# Substitutions in a minibinder against a uracil-DNA glycosylase-like protein

The starting design was a helical, 94-residue minibinder, modelled against the helices and loops of a uracil-DNA glycosylase-like domain-containing protein.

Target sequence: MDKKILIIGQAPPAVKQGLPYDTTQLYDWFEELGISKGKAQDLFDFDAVYDKFPGFASGGGHKKPSNEQMEEYWERSLKEKVENSKSILVLGGVARDFLKNKNIDKKMVFVIHPSKRNTWLYNKNKESILGKIKGLL

Starting binder: SEEELEKRLGELEPDEYDLFDFIMDMVELHYEGMSAKDSYEILMEYLAIFAKKNGKELDEYRDFAKKIISVLKSEPNEEIAKIQIKKIILEKFQ

Backbone model:
């Protein structure tokens, strides 16, 4: 079996349905590249910089994981997955800031968080974002 | 300190936190090549909707947006720019 492209996002939501984060908008991006859901499951593994919900912020939003939490998960699990991957797609600034300091010898591509709030940013920058993902394929 | 900034940002109201997340993603795209002009236009479109939802006039956010864009125009280091912009956001909403 060939190694897969590892997709790394921030952290799971409080109410989780088996994926490390909401992937709805990401699959819409894949469809624009001609990648069906079934093909995406063959090409990609999914993980995050932390494997547990880090709590709510006082205003009701999701806390980002602490550096200590991310370092603990890195040592426990994520580092090995990175080493066994073909290449890495990194989603959003939290994961980007954490991973760029890890001296990873894999090709890494960084894109904005695939969420509804970023629709205007995505639409303005669509070809650049999709081109970066296509370069990993 | 960056730890104090992150603690205070966690105290934002949900819609303010969504605005903060949007601004951070916009900043990353700017340093990847999106122009300051496009950054301003997209930020003002988001703020128009944000202001309306909060019963406020868009004009109340023009100086806030201009301060953020001024950082993008003058600061070549993305990480320094993010810190400055986080402070601008906290000043506006705290």
């Amino acid at each position: 079996m060939d190694k897969k492209i590892l997709i790394i996002g921030q952290a799971p939501p409080a109410v989780k349905q088996g994926l490390p984060y909401d992937t709805t908008q990401l699959y819409d991006w894949f469809e624009e590249l001609g990648i069906s859901k079934g093909k995406a499951q063959d090409l990609f593994d999914f993980d995050a910089v932390y494997d547990k919900f880090p709590g709510f912020a006082s205003g009701g939003g999701h806390k980002k994981p602490s550096n200590e939490q991310m370092e603990e998960y890195w040592e426990r699990s994520l580092k090995e997955k990175v080493e066994n991957s073909k290449s890495i797609l990194v989603l959003g600034g939290v994961a980007r800031d954490f991973l760029k300091n890890k001296n990873i010898d894999k090709k890494m591509v960084f894109v904005i968080h695939p969420s509804k709030r970023n629709t205007w940013l995505y639409n303005k920058n669509k070809e650049s974002i999709l081109g970066k993902i296509k370069g990993l394929l | 300190s960056e730890e104090e900034l992150e603690k205070r940002l966690g105290e934002l109201e949900p819609d303010e936190y969504d605005l903060f997340d949007f601004i951070m993603d916009m900043v990353e795209l700017h340093y990847e090549g999106m122009s300051a002009k496009d950054s301003y236009e997209i930020l003002m479109e988001y703020l128009a909707i944000f202001a309306k939802k909060n019963g406020k006039e868009l004009d109340e956010y023009r100086d806030f947006a201009k301060k953020i864009i001024s950082v993008l125009k003058s600061e070549p280091n993305e990480e320094i720019a993010k810190i400055q912009i986080k402070k601008i956001i906290l000043e506006k909403f705290q």

The binder's second helix ran through the middle of the site. Its F22, M26 and L29 gathered around target L121, while D21 and D25 formed salt bridges with target R117. The third helix lay against target W120 and K124, the first reached the target loop spanning S58 to K64, and the fifth met charged residues around target R96.

All structures and effects here were computed rather than measured, with each outcome drawn from a comparison of predicted interfaces. Each mutant was built on and compared with the incumbent, the best design up to that point.

## L29W

The predicted effect was strongly negative. Binder L29 had nestled among target I112, L121 and N125, and with tryptophan there, the binder could not be placed reliably. The indole ring was probably too bulky for that space.

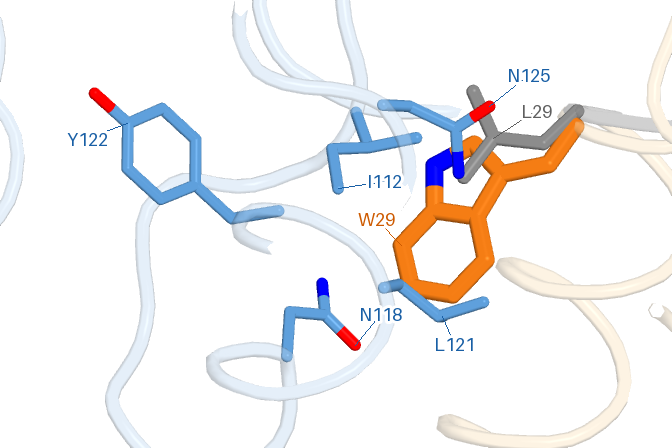
L29W laid onto the earlier pose, with the old side chain gray, the new one orange and target residues, including I112, L121 and N125, blue. In every panel, a dashed line is a polar contact in that particular model; a bond that most other predictions lack is treated as absent in the text.

## E13K+D18E

This mutant was predicted to bind better and became the incumbent. Binder D18 had only grazed target R117, whereas the longer glutamate rested against it, although binder D21 lost its salt bridge to that arginine. Binder position 13 brushed target G59 before and after. The extra reach at position 18 may have helped, but neither substitution was tested alone.

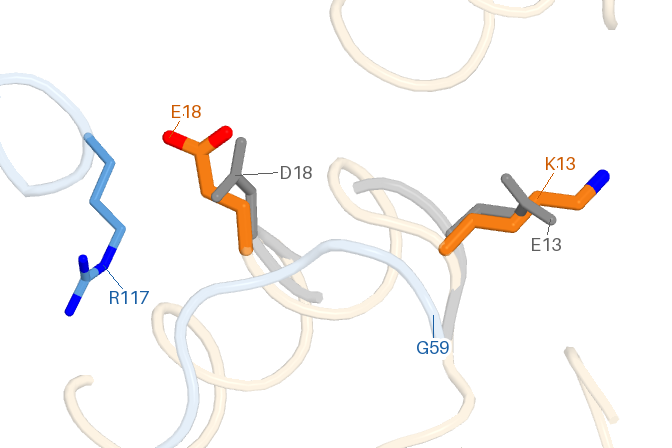
D18E and E13K with target G59 and R117.

## D25H

Computed binding went down sharply. Binder D25 had touched target I112, paired with R117 and hydrogen-bonded to N118. The histidine mutant had no dependable modelled arrangement, perhaps because a bulkier, mostly neutral ring fitted this polar junction poorly.

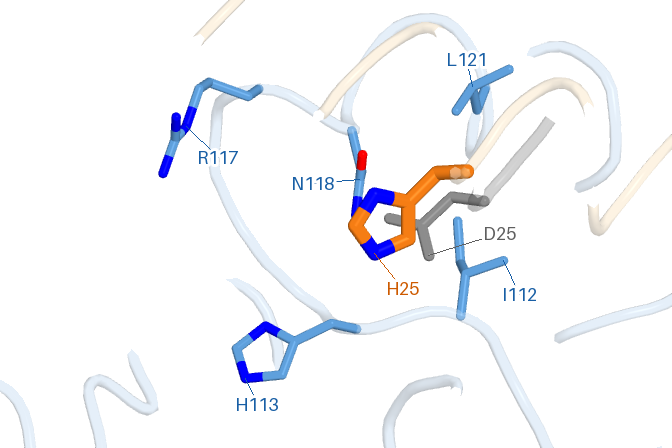
D25H with target I112, H113, R117, N118 and L121.

## L12F

Predicted binding improved, and F12 was carried forward. Both side chains, in a binder loop, only skimmed target G59 and G60, while binder P14 lost its contact with target G59. These contacts do not explain the gain.

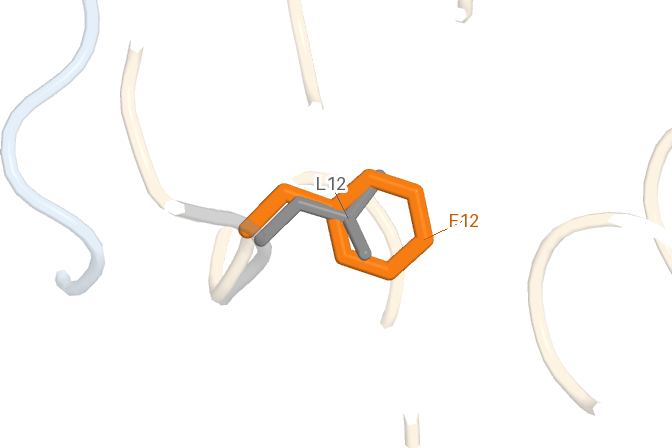
L12F, with no target residue near enough to be drawn.

## L9K+E45K

The pair had a positive predicted effect and joined the incumbent. Position 9, in the binder's first helix, made no consistent target contact with either residue. Binder K45 lay against target W120 as the glutamate had, and binder Y17 gained a contact with target G61. Lysine can interact favorably with an aromatic ring, but its share of this result is unknown.

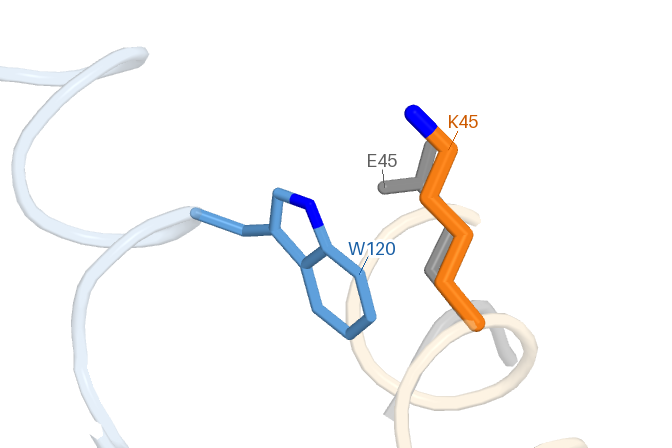
E45K beside target W120.

## F22N

This mutant was expected to be a much weaker binder. Binder F22 had leaned on target R117 and L121, and the asparagine version yielded no trustworthy complex. A small polar amide presumably could not replace the ring's broad nonpolar surface.

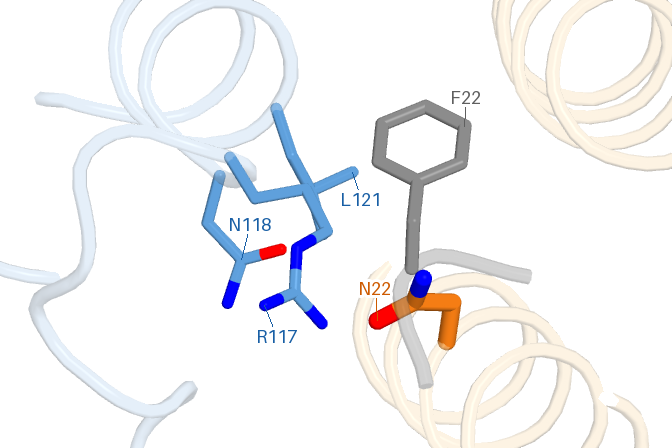
F22N with target R117, N118 and L121.

## G10E+K45E

Predicted binding was reduced. Binder E10 kept the glycine's backbone hydrogen bonds to target S58 and G59 and added a contact with A57, while binder position 45 still touched target W120. No lost contact accounts for the decline, though the shift toward negative charge may have contributed.

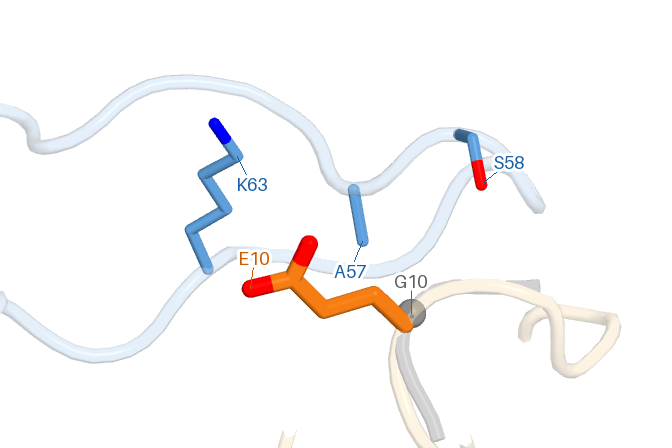
G10E with target A57, S58 and K63.

## D25E+K45F

Together, these substitutions lowered computed binding. Binder E25 still touched target I112 but lost the salt bridge to R117 and the hydrogen bond to N118. Binder F45 stayed against target W120, while binder M34 lost contact with target L121. An extra methylene at position 25 plausibly misplaced the carboxylate, although K45F may share responsibility.

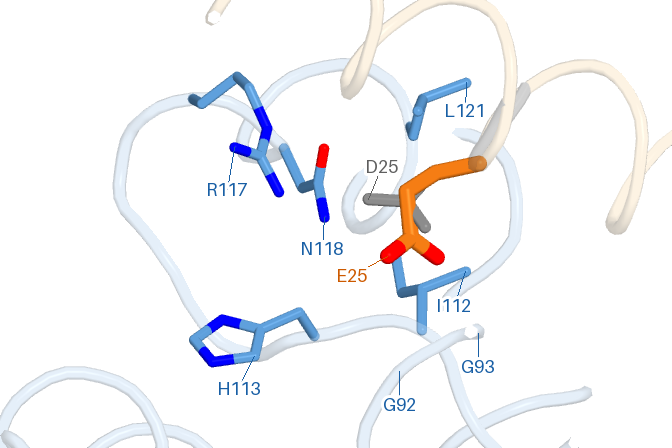
D25E among target residues including I112, R117 and N118.

## L29Q+K45I

The mutant was predicted to bind far worse. Binder L29 had contacted target I112, L121 and N125, and binder K45 target W120, but no reliable binding mode emerged afterward. Placing polar glutamine in a largely hydrophobic patch is a likely cause, though it cannot be separated from K45I.

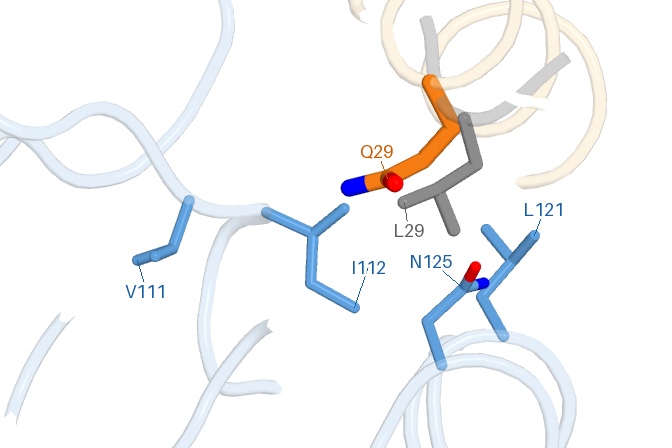
L29Q with target V111, I112, L121 and N125.

## E79Q

Predicted binding was essentially unchanged, so the incumbent stayed. In the binder's fifth helix, E79 had formed a salt bridge with target K100 while sitting near the like-charged target D97. Glutamine made no lasting contact. Removing an attraction and a repulsion together may have evened out.

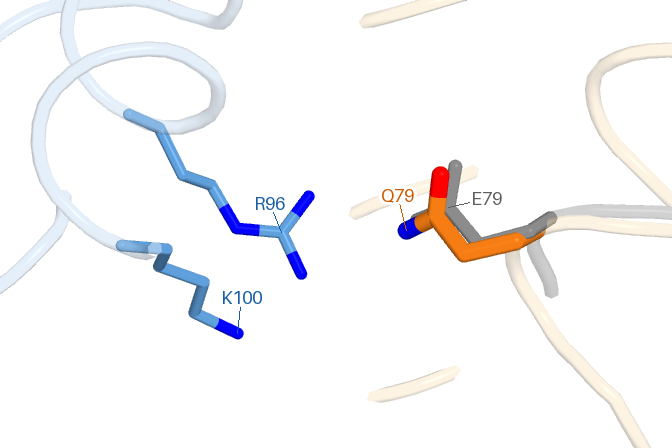
E79Q with target R96 and K100.

## G10D+P14K

The predicted effect was about neutral, and the pair was not kept. Binder D10 retained one hydrogen bond to target S58 but lost the backbone-to-backbone bonds with S58 and G59. Binder K14, whose backbone has the NH that proline lacks, formed its own backbone bond with target G59, possibly compensating. Binder E18 also lost a salt bridge to target R117.

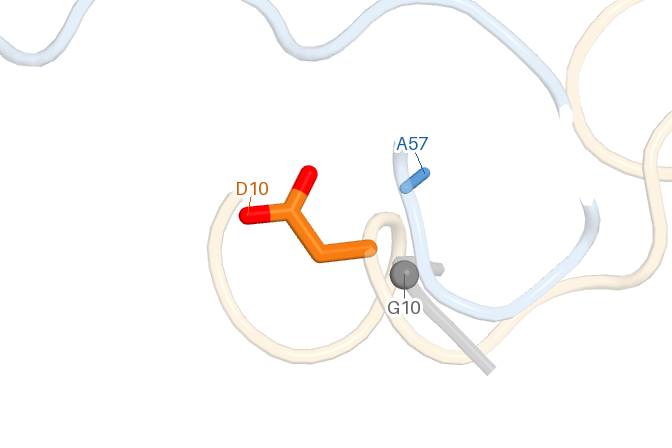
G10D beside target A57.

## E6W+F22V

Computed binding fell steeply. Binder W6 gave up the glutamate's contact with target K64, and binder V22 touched target R117 but no longer L121. Binder G10 lost its backbone pairing with target S58 and G59, and binder M34 its contact with target L121, although binder Y46 gained a hydrogen bond to the target R117 backbone. Losing the ring at position 22 probably mattered, as with F22N, but E6W may have added to the cost.

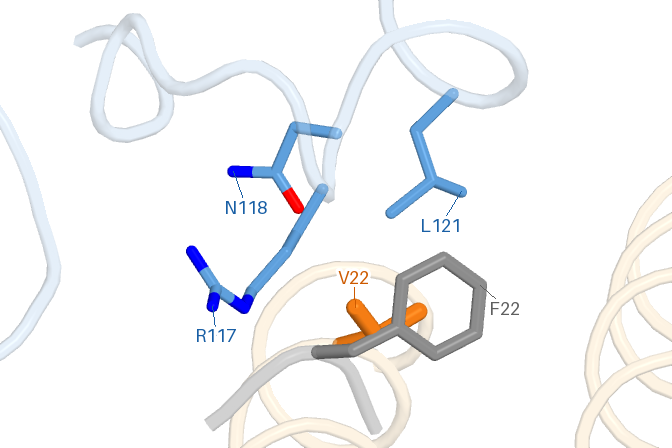
F22V with target R117, N118 and L121.

## F12L

This reversal was predicted to bind better and became the incumbent. Binder position 12 again made only glancing contact with target G59 and G60, while binder D25 stopped touching target I112. The contacts do not explain why opposite swaps both came out ahead. The background now included L9K+E45K, so context or variability in the predictions could be responsible.

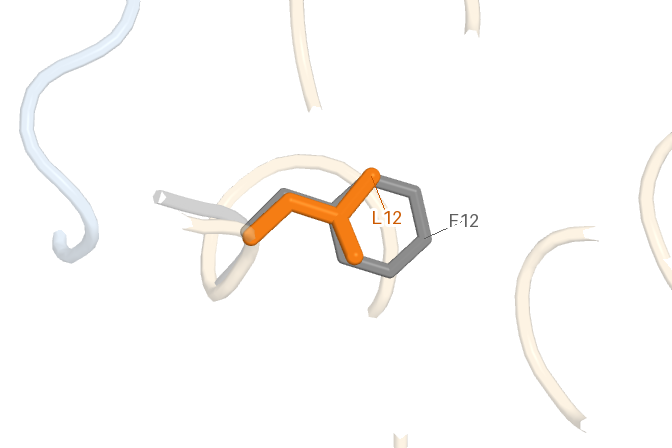
F12L, with no target residue close enough to appear.

## D25S+E28Q

Computed binding held roughly level, leaving the incumbent in place. Binder S25 kept the hydrogen bond to target N118 and touched I112, but lost the salt bridge to R117. Binder Q28 stayed against target R96 without the glutamate's salt bridge. Alongside the histidine and glutamate mutants, this suggests that compact size and the bond to target N118 matter more at position 25 than charge.

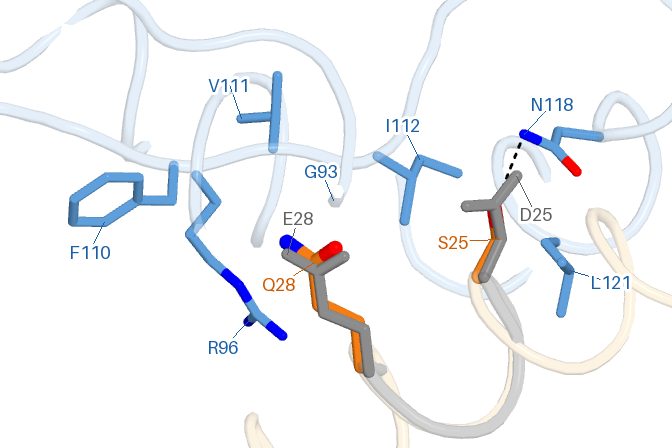
D25S and E28Q with target residues including R96, I112 and N118.

## I42F

Predicted binding was greatly reduced. In the binder's third helix, F42 touched the same target residues as isoleucine had, W120, L121 and K124, while binder E18 lost its contact with target R117. The larger ring may have disturbed the fit, though the contacts say little about so large a drop.

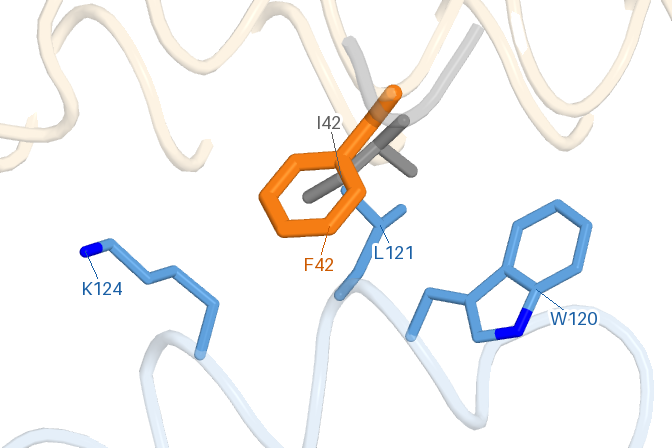
I42F with target W120, L121 and K124.

## G10D+L29S

This combination was expected to be a weaker binder. Binder S29 scarcely reached target I112, L121 and N125, and binder E6 lost contact with target K64. Binder D10 preserved the backbone bonds to target S58 and G59 and also touched A57. Lost hydrophobic packing at position 29 seems the likelier cause, although it was not isolated.

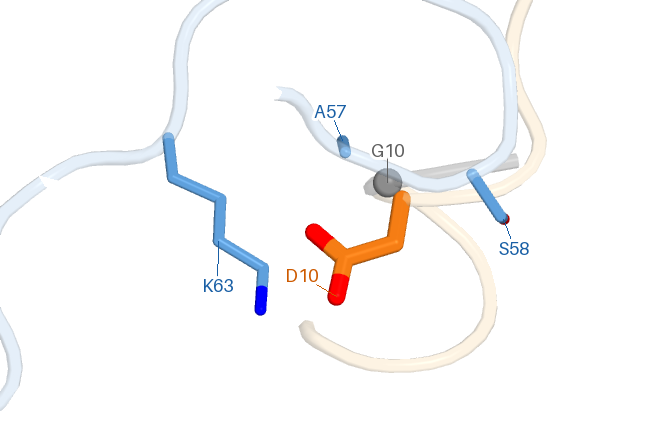
G10D with target A57, S58 and K63.

## E11N+I49W

Predicted binding stayed about the same, and neither substitution was retained. Binder N11 turned a marginal contact with target S58 into a hydrogen bond, whereas binder W49 only brushed target W120, against which isoleucine had rested. A gain and a loss may have offset each other.

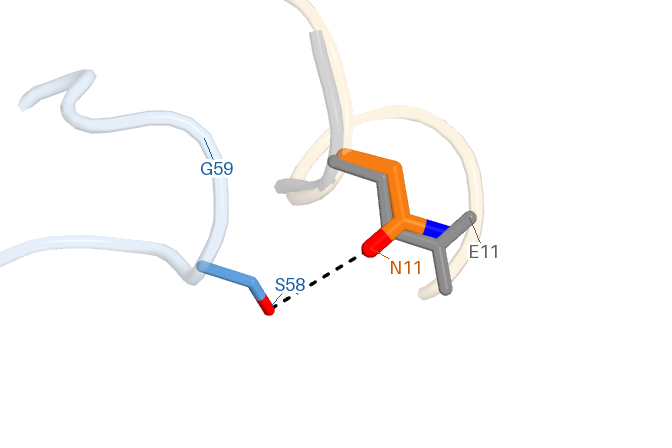
E11N with target S58 and G59.

## The resulting design: L9K+E13K+D18E+E45K

The best design overall was the incumbent left by F12L, with its original leucine at position 12. It was predicted to bind far better than the start, and its interface was modelled with confidence.

Final binder: SEEELEKRKGELKPDEYELFDFIMDMVELHYEGMSAKDSYEILMKYLAIFAKKNGKELDEYRDFAKKIISVLKSEPNEEIAKIQIKKIILEKFQ

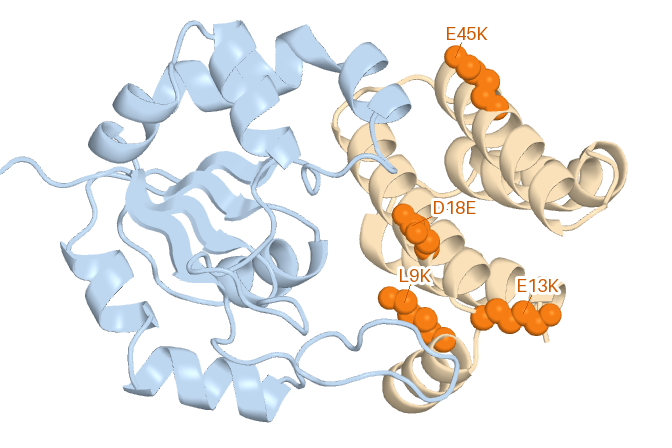
The whole final complex, with the target pale blue, the binder pale orange and side chains that differ from the start as orange spheres.

## What this target wants from a binder

The predictions favor a closely fitted hydrophobic cluster around target L121: phenylalanine at binder position 22, leucine at 29 and isoleucine at 42, with M26 and M34 alongside. Next to it, they favor a compact hydrogen-bonding residue at binder position 25, facing target N118. Aspartate serves there, and serine was tolerated together with E28Q.

Around this center, binder G10 bonds to the backbone of target S58 and G59, binder E18 meets target R117, and binder K45 and I49 lie against target W120. E18 and K45 were favored only as parts of pairs, while binder E79 could be neutralized at little predicted cost.

The changes to avoid, according to the predictions, are large aromatic rings at binder positions 29 and 42, polar residues at 29, smaller side chains at 22 and larger ones at 25.